# Substitutions in a minibinder directed at a bacterial plasmid stabilization system protein

The target was a bacterial plasmid stabilization system protein: MRELVLTPKFKRAFRKFVKRDPQLETKIIQTLELMQEDVFASQLSTHSLQGKLLGIKACSCGYDCRILFTLEIDENNTEEVIVLLDIGNHDEVY

The starting minibinder had the sequence: HETPAELRERYLRRFERGVADVVRRYERRVVEHGAESGRERERIFRRFVRELFQEVIRALLMLD

Modelled complex:
């Protein structure tokens, strides 16, 4: 079970997104739980980004909802840490 | 219009109610299933932990 790091940017983006689309709040939180359990679960459609976002990954959190994050491995290589960077619709994050 | 302190208080109350509901559901499942097996008790407890995690994350995302 991986640790989540909630960056200030991610928190602000989450609050903005949920204010606009309140019906997605529960789905987003369920997605974060699934990421902790298995970030590569098929329903997440996790993939690496390219270009200016090289080194960043994205996953799906429902209709027109994307979460951007990085995976960081601690020095002893025992657990990965998920650093949540941003959330939004396709146009907002890409 | 809410002040930042009033907003924080409202989210804390939502968190408290959410946690209370999670605990109540856990207690109900323990009573209703009545099973004495370790596997069933562990499954019920793991569900409780998952539901509690969801409430904690919601609170952390909404509180500054």
């Amino acid at each position: 079970m991986r640790e989540l790091v909630l960056t200030p940017k991610f928190k602000r983006a989450f609050r903005k997104f949920v204010k606009r689309d309140p019906q997605l709040e529960t789905k987003i939180i369920q997605t974060l739980e699934l990421m902790q359990e298995d970030v590569f679960a098929s329903q997440l459609s996790t993939h690496s980004l390219q270009g200016k976002l090289l080194g960043i990954k994205a996953c799906s959190c429902g209709y027109d909802c994307r979460i951007l994050f990085t995976l960081e491995i601690d020095e002893n290589n025992t657990e990965e840490v998920i650093v949540l960077l941003d959330i939004g619709n396709h146009d907002e994050v890409y | 219009h809410e002040t930042p302190a009033e907003l924080r208080e409202r989210y804390l109350r939502r968190f408290e109610r959410g946690v209370a509901d999670v605990v109540r559901r856990y207690e109900r499942r323990v009573v209703e299933h009545g099973a004495e097996s370790g596997r069933e008790r562990e499954r019920i407890f793991r569900r409780f932990v998952r539901e509690l995690f969801q409430e904690v994350i919601r609170a952390l995302l909404m509180l500054d």

All structures and binding outcomes described here were predicted computationally, and none was measured.

## R14P and M62L

Taken together, R14P and M62L appeared to disfavor predicted binding. In the starting binder, R14 of helix 1 formed a salt bridge with target E25, and M62 of helix 2 lay against target F14. The variant could not be placed reliably, possibly because proline disrupted helix 1, although neither substitution was isolated.

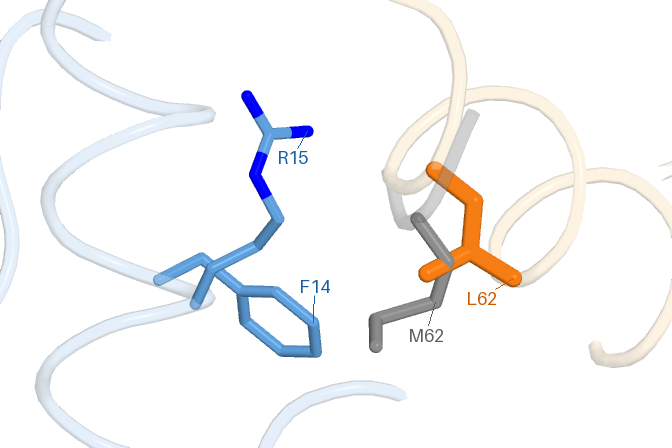
M62L beside target F14 and R15, with the old side chain gray, the new one orange and target residues blue. Dashes in these pictures mark polar contacts in a single prediction; some don't hold up in repeat predictions, and the text doesn't count them.

## L60R

The L60R variant was predicted to associate more readily and became the parent sequence. Like leucine, this helix 2 arginine rested on target L6, but it added a hydrogen bond to the target L4 backbone. That bond plausibly helped offset the loss of salt bridges from binder R14 and R50.

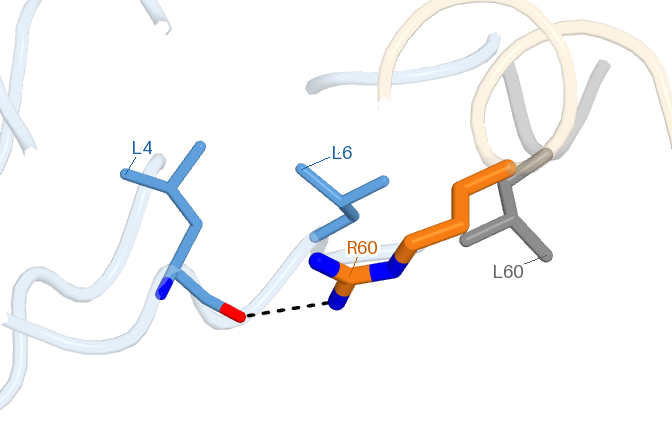
L60R with target L4 and L6.

## Q54M and R58V

This step evaluated Q54M with R58V, which gave a looser predicted binder and were discarded. Both lay in helix 2. Methionine traded target I29 and Q30 for L32, while valine kept target I29 but lacked the charge for arginine's salt bridge to target E25.

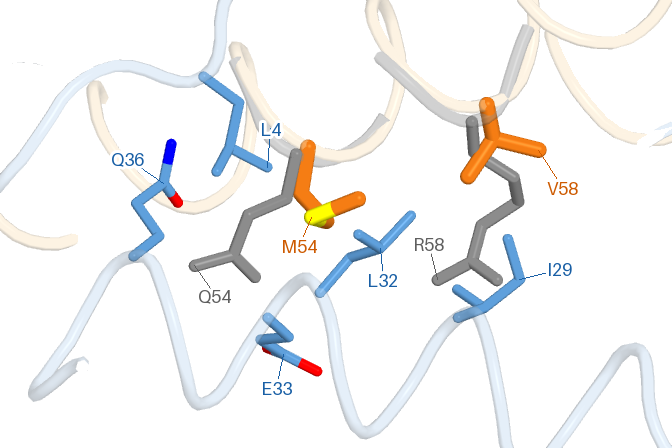
Q54M and R58V with target L4, I29, L32, E33 and Q36, the old binder superposed on the new pose.

## Q54H and M62I

Predicted affinity went down with Q54H and M62I. Histidine hydrogen-bonded to target E33 and exchanged target Q30 for T26, whereas isoleucine only grazed target F14, against which methionine had packed. Either change could have been responsible.

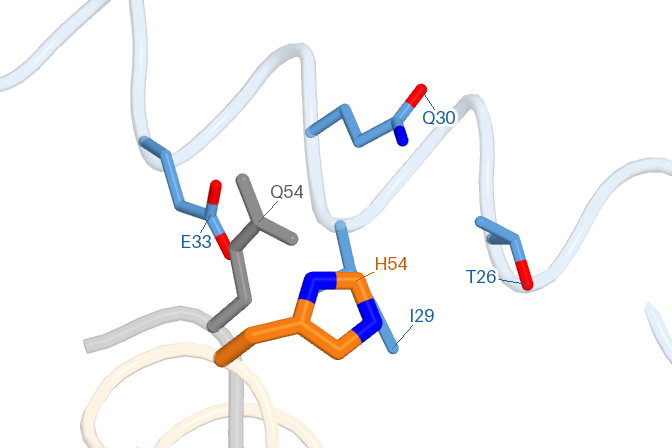
Q54H among target T26, I29, Q30 and E33.

## Q54Y and R58A

The computed outcome of Q54Y with R58A was negative for binding. Tyrosine gained a hydrogen bond to target T26 but left target E33. Alanine gave up the salt bridge to target E25 and scarcely reached target I29, losses that may have outweighed the new bond.

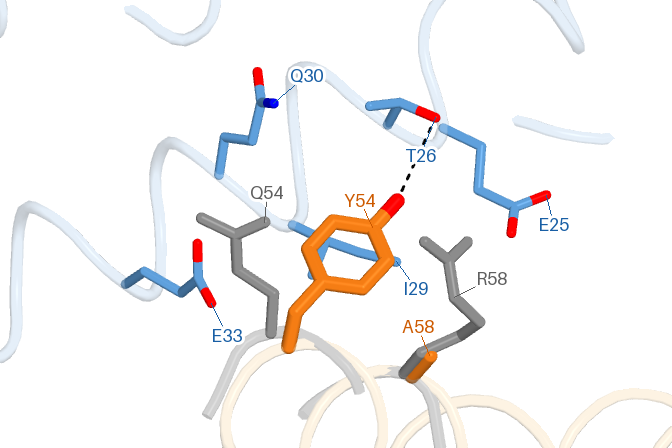
Q54Y and R58A with target E25, T26, I29, Q30 and E33.

## L61V

On its own, L61V appeared neutral for predicted binding and was not retained. The shorter helix 2 side chain still met target L6 and F14, but contact with target F10 and a backbone hydrogen bond to target R15 were lost. This hydrophobic patch seemed to tolerate a smaller aliphatic residue.

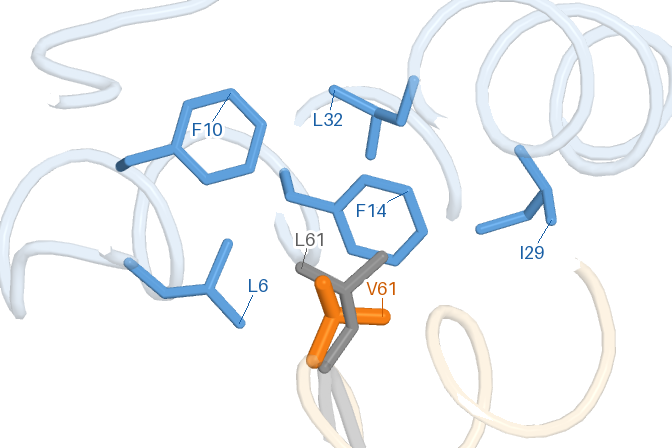
L61V amid target L6, F10, F14, I29 and L32.

## R58L and R60Y

The variant carrying R58L and R60Y was expected to associate less readily than the parent sequence. Leucine lay against target F14, E25 and I29 without a salt bridge. Tyrosine hydrogen-bonded to target K11 instead of the target L4 backbone, so both arginines' polar links were gone.

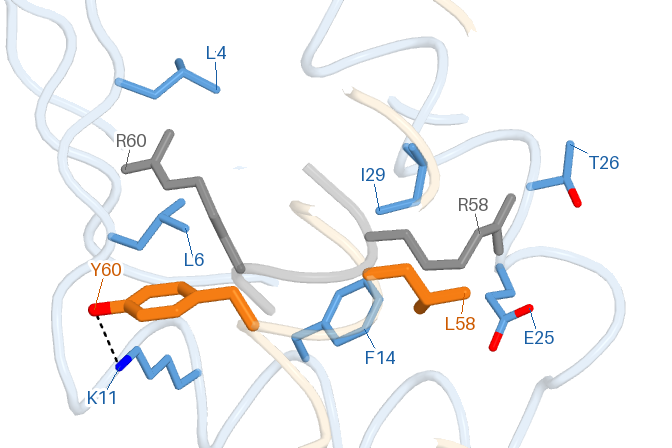
R58L and R60Y with target L4, L6, K11, F14, E25, T26 and I29.

## R50A and F53T

Evaluated together, R50A and F53T gave a tighter predicted binder and joined L60R in the parent sequence. On helix 2, R50 had lain against target E33 and E37, which alanine hardly reached, and position 53 moved from target M1 to E33. Smaller side chains may have let the helix settle better, but the contacts offered no clear explanation.

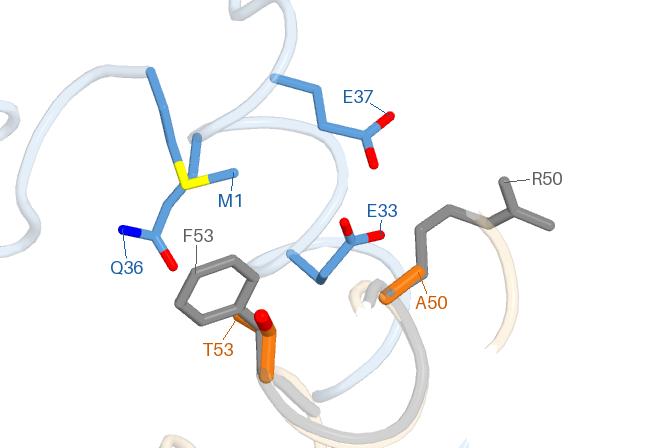
R50A and F53T near target M1, E33, Q36 and E37.

## R60I

Predicted affinity fell sharply with R60I. Isoleucine preserved the contact with target L6, but its hydrocarbon side chain could not hydrogen-bond to the target L4 backbone. Hydrophobic bulk thus seemed a poor replacement for arginine beside this strand.

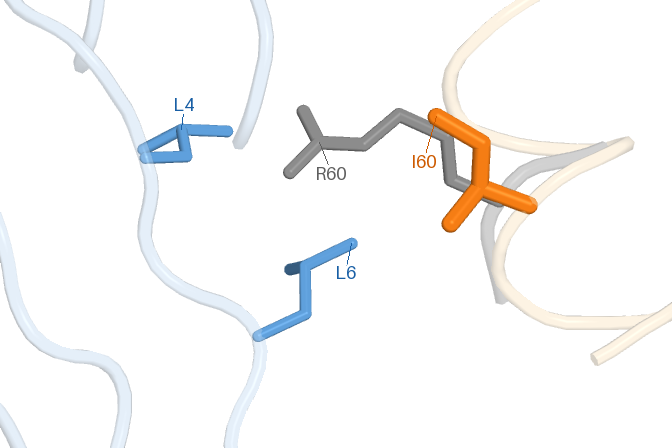
R60I beside target L4 and L6.

## Y26F

The computed outcome of Y26F was flat, and the parent sequence stood. Neither residue at this helix 1 position made lasting contact with the target, which probably explained why the hydroxyl was dispensable.

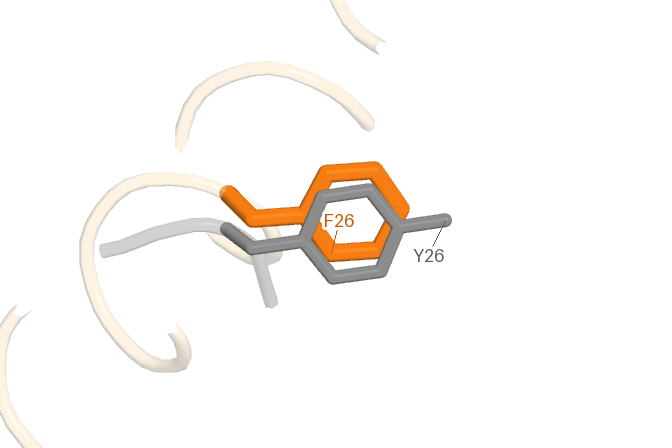
Y26F, with no target residue near enough to draw.

## Q54N

Taken alone, Q54N appeared to disfavor predicted binding strongly. Asparagine kept the amide but was one methylene shorter, and it touched target I29 and E33 while missing Q30. Reach along this target helix therefore seemed to matter.

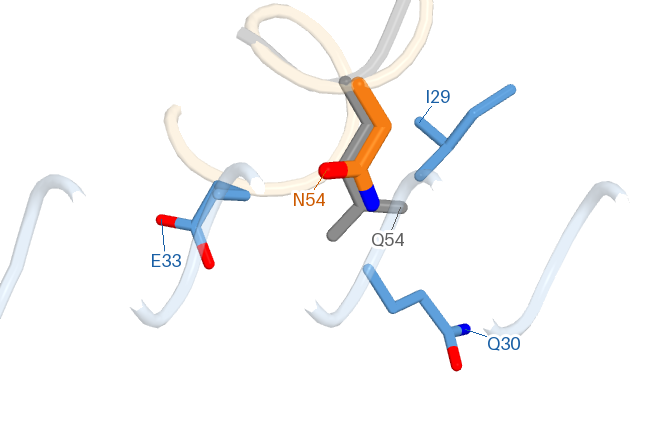
Q54N with target I29, Q30 and E33.

## I57V and R58K

With I57V and R58K, the binder was predicted to associate far less readily, and no dependable bound arrangement emerged. In helix 2, I57 had nestled among target L4, I29, L32 and E33, while R58 paired with target E25. Both substitutions conserved chemical class but shortened the side chain, suggesting that exact fit mattered at one or both positions.

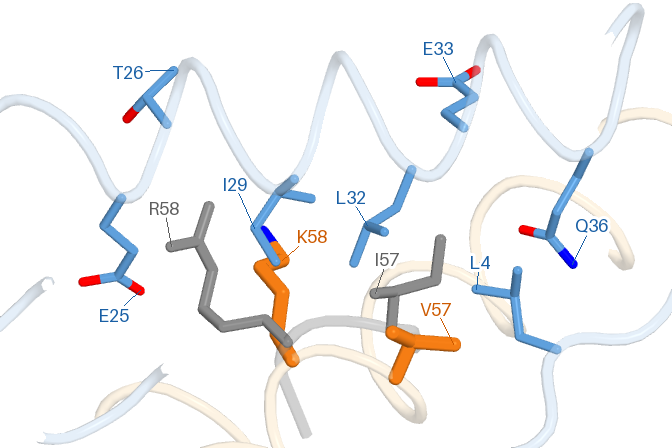
I57V and R58K with target L4, E25, T26, I29, L32, E33 and Q36.

## Q54M

This step evaluated Q54M alone and gave a looser predicted binder. Methionine met target I29, Q30 and E33 just as glutamine had, so the contacts did not explain the decline. Together with Q54N, it suggested that both glutamine's length and its amide were useful.

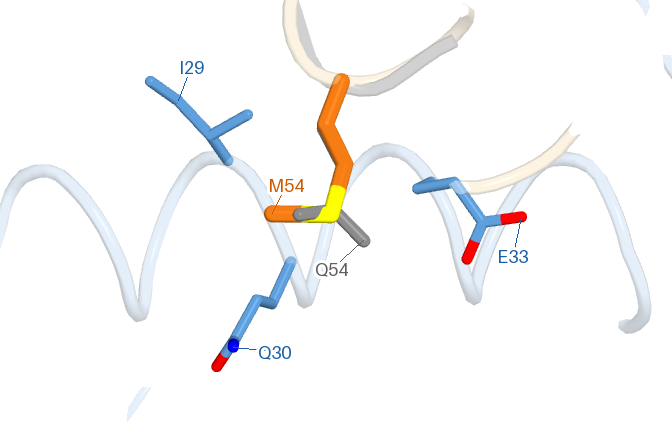
Q54M against target I29, Q30 and E33.

## I57T and L61T

Predicted affinity dropped steeply with I57T and L61T, and the variant's position on the target was uncertain. The original pair had covered target L4, L6, F10, F14, I29 and L32. Two small, polar threonines were presumably ill suited to burying that hydrophobic surface.

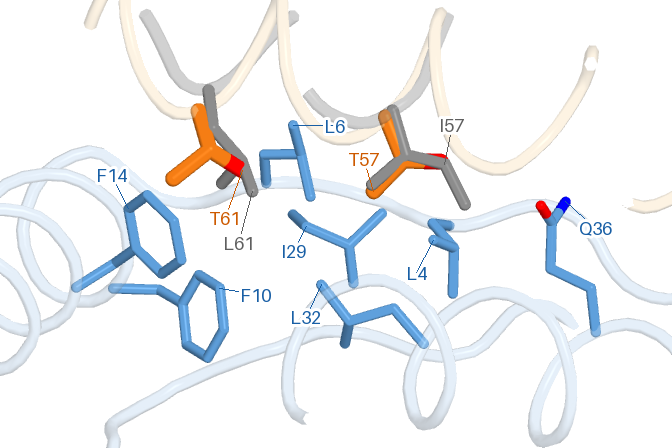
I57T and L61T superposed on the earlier pose, with target L4, L6, F10, F14, I29, L32 and Q36.

## A50K and R60L

Against the parent sequence, A50K with R60L had a negative computed effect on binding. Lysine formed a salt bridge with target E37, but leucine lost the bond to the target L4 backbone and only brushed target L6 and K11. This agreed with the earlier preference for arginine over leucine, although lysine's share was unresolved.

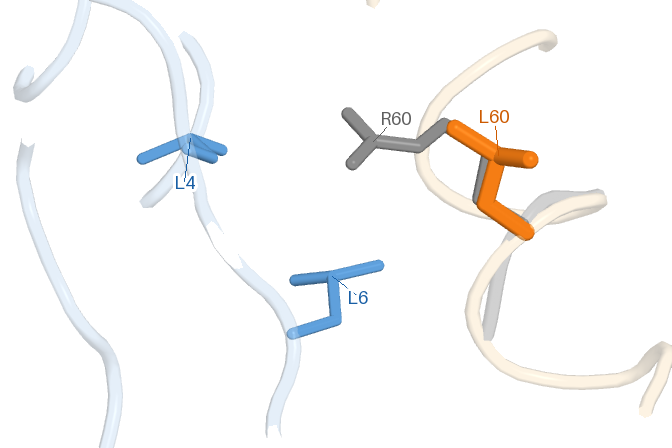
R60L near target L4 and L6.

## R60Y

By itself, R60Y appeared to disfavor predicted binding greatly. Like isoleucine, tyrosine leaned on target L6 without bonding to the target L4 backbone. Its hydroxyl apparently could not stand in for arginine's guanidinium group.

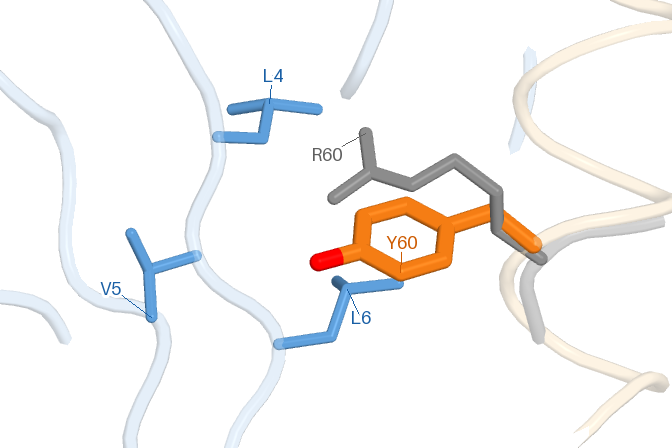
R60Y alongside target L4, V5 and L6.

## R39E

The R39E variant was expected to associate about as readily as the parent sequence and was not kept. This helix 2 position had no persistent target contact before or after, consistent with its tolerance of a reversed charge.

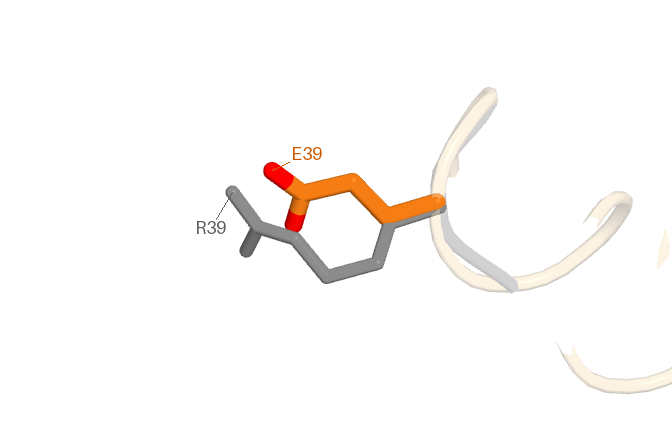
R39E, with no target residue within drawing range.

## R60A and M62Y

Evaluated as a pair, R60A and M62Y yielded a tighter predicted binder, and both were carried forward. Tyrosine kept methionine's contact with target F14, added packing and a hydrogen bond with target E25, and made a backbone hydrogen bond to target R15. Alanine relinquished target L4 and L6, but binder A60 and L63 formed backbone hydrogen bonds to target K11. The tyrosine may have compensated for losing arginine, or alanine may have allowed a fit that bulkier replacements prevented; neither was tested alone.

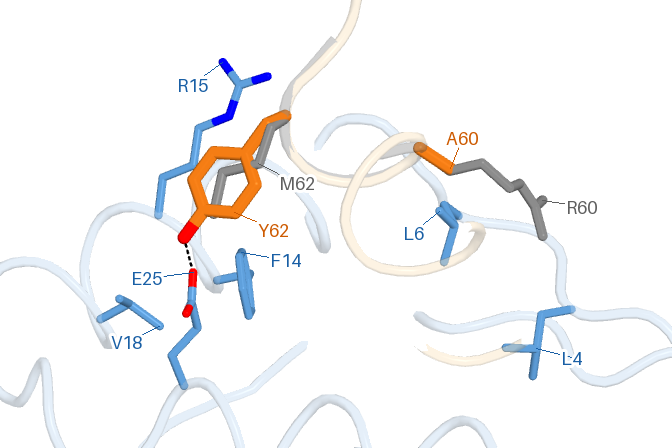
R60A and M62Y with target L4, L6, F14, R15, V18 and E25.

## Y11V

Predicted affinity went up with Y11V, which entered the parent sequence. Neither side chain at this helix 1 position contacted the target steadily, so the effect was probably indirect. Binder Y62 gained packing against target R15 and binder L63 a backbone hydrogen bond to it, while binder A60 lost its bond to target K11.

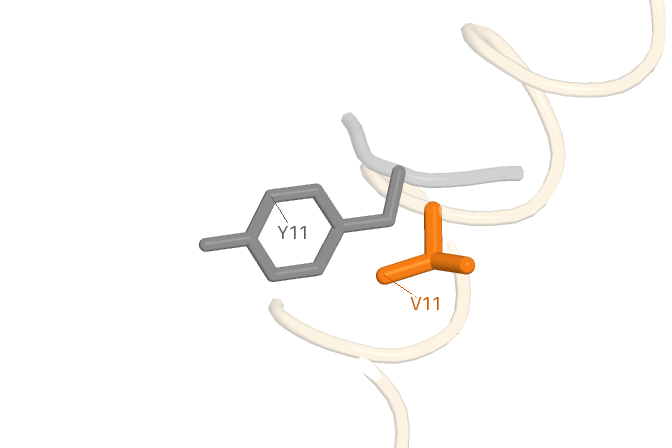
Y11V, with no target residue close enough to show.

## The resulting design and the target's preferences

The best design combined Y11V, R50A, F53T, L60A and M62Y relative to the start, and was predicted to bind far better, with a confidently modelled interface.

Its sequence was: HETPAELRERVLRRFERGVADVVRRYERRVVEHGAESGRERERIFRRFVAELTQEVIRAALYLD

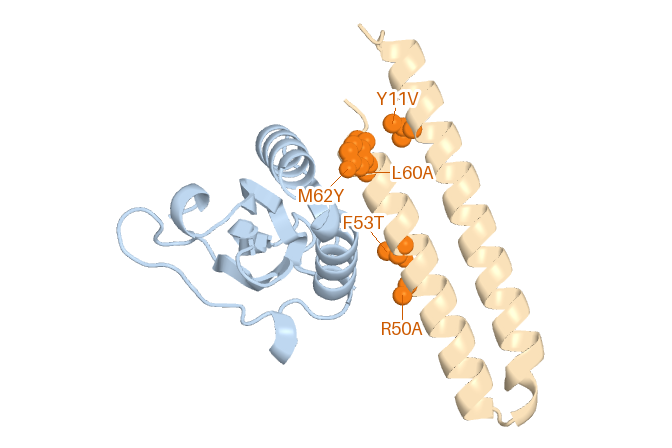
The whole final complex, with the target pale blue, the binder pale orange and side chains differing from the start as orange spheres.

The predictions favored an interface carried by binder helix 2 and the loop after it. Aliphatic side chains at binder positions 57 and 61 covered the hydrophobic surface formed by target L4, L6, F10, F14, I29 and L32, with valine tolerated at 61. Glutamine was preferred at 54, against target I29, Q30 and E33. Arginine at 58 paired with target E25, and every variant replacing it fared worse, though each carried a second substitution. Binder Y62 combined aromatic packing on target F14 with a hydrogen bond to target E25, while binder L63 made backbone bonds to target K11 and R15, and binder D64 a salt bridge to the latter.

The predictions also favored small residues at binder positions 50 and 53 together, valine at 11, and either arginine at 60 or, better, alanine there accompanied by Y62. They argued against large hydrophobic or aromatic residues at 60, replacing Q54, shortening 57 and 58 together, making both 57 and 61 polar and, more tentatively, placing proline in helix 1.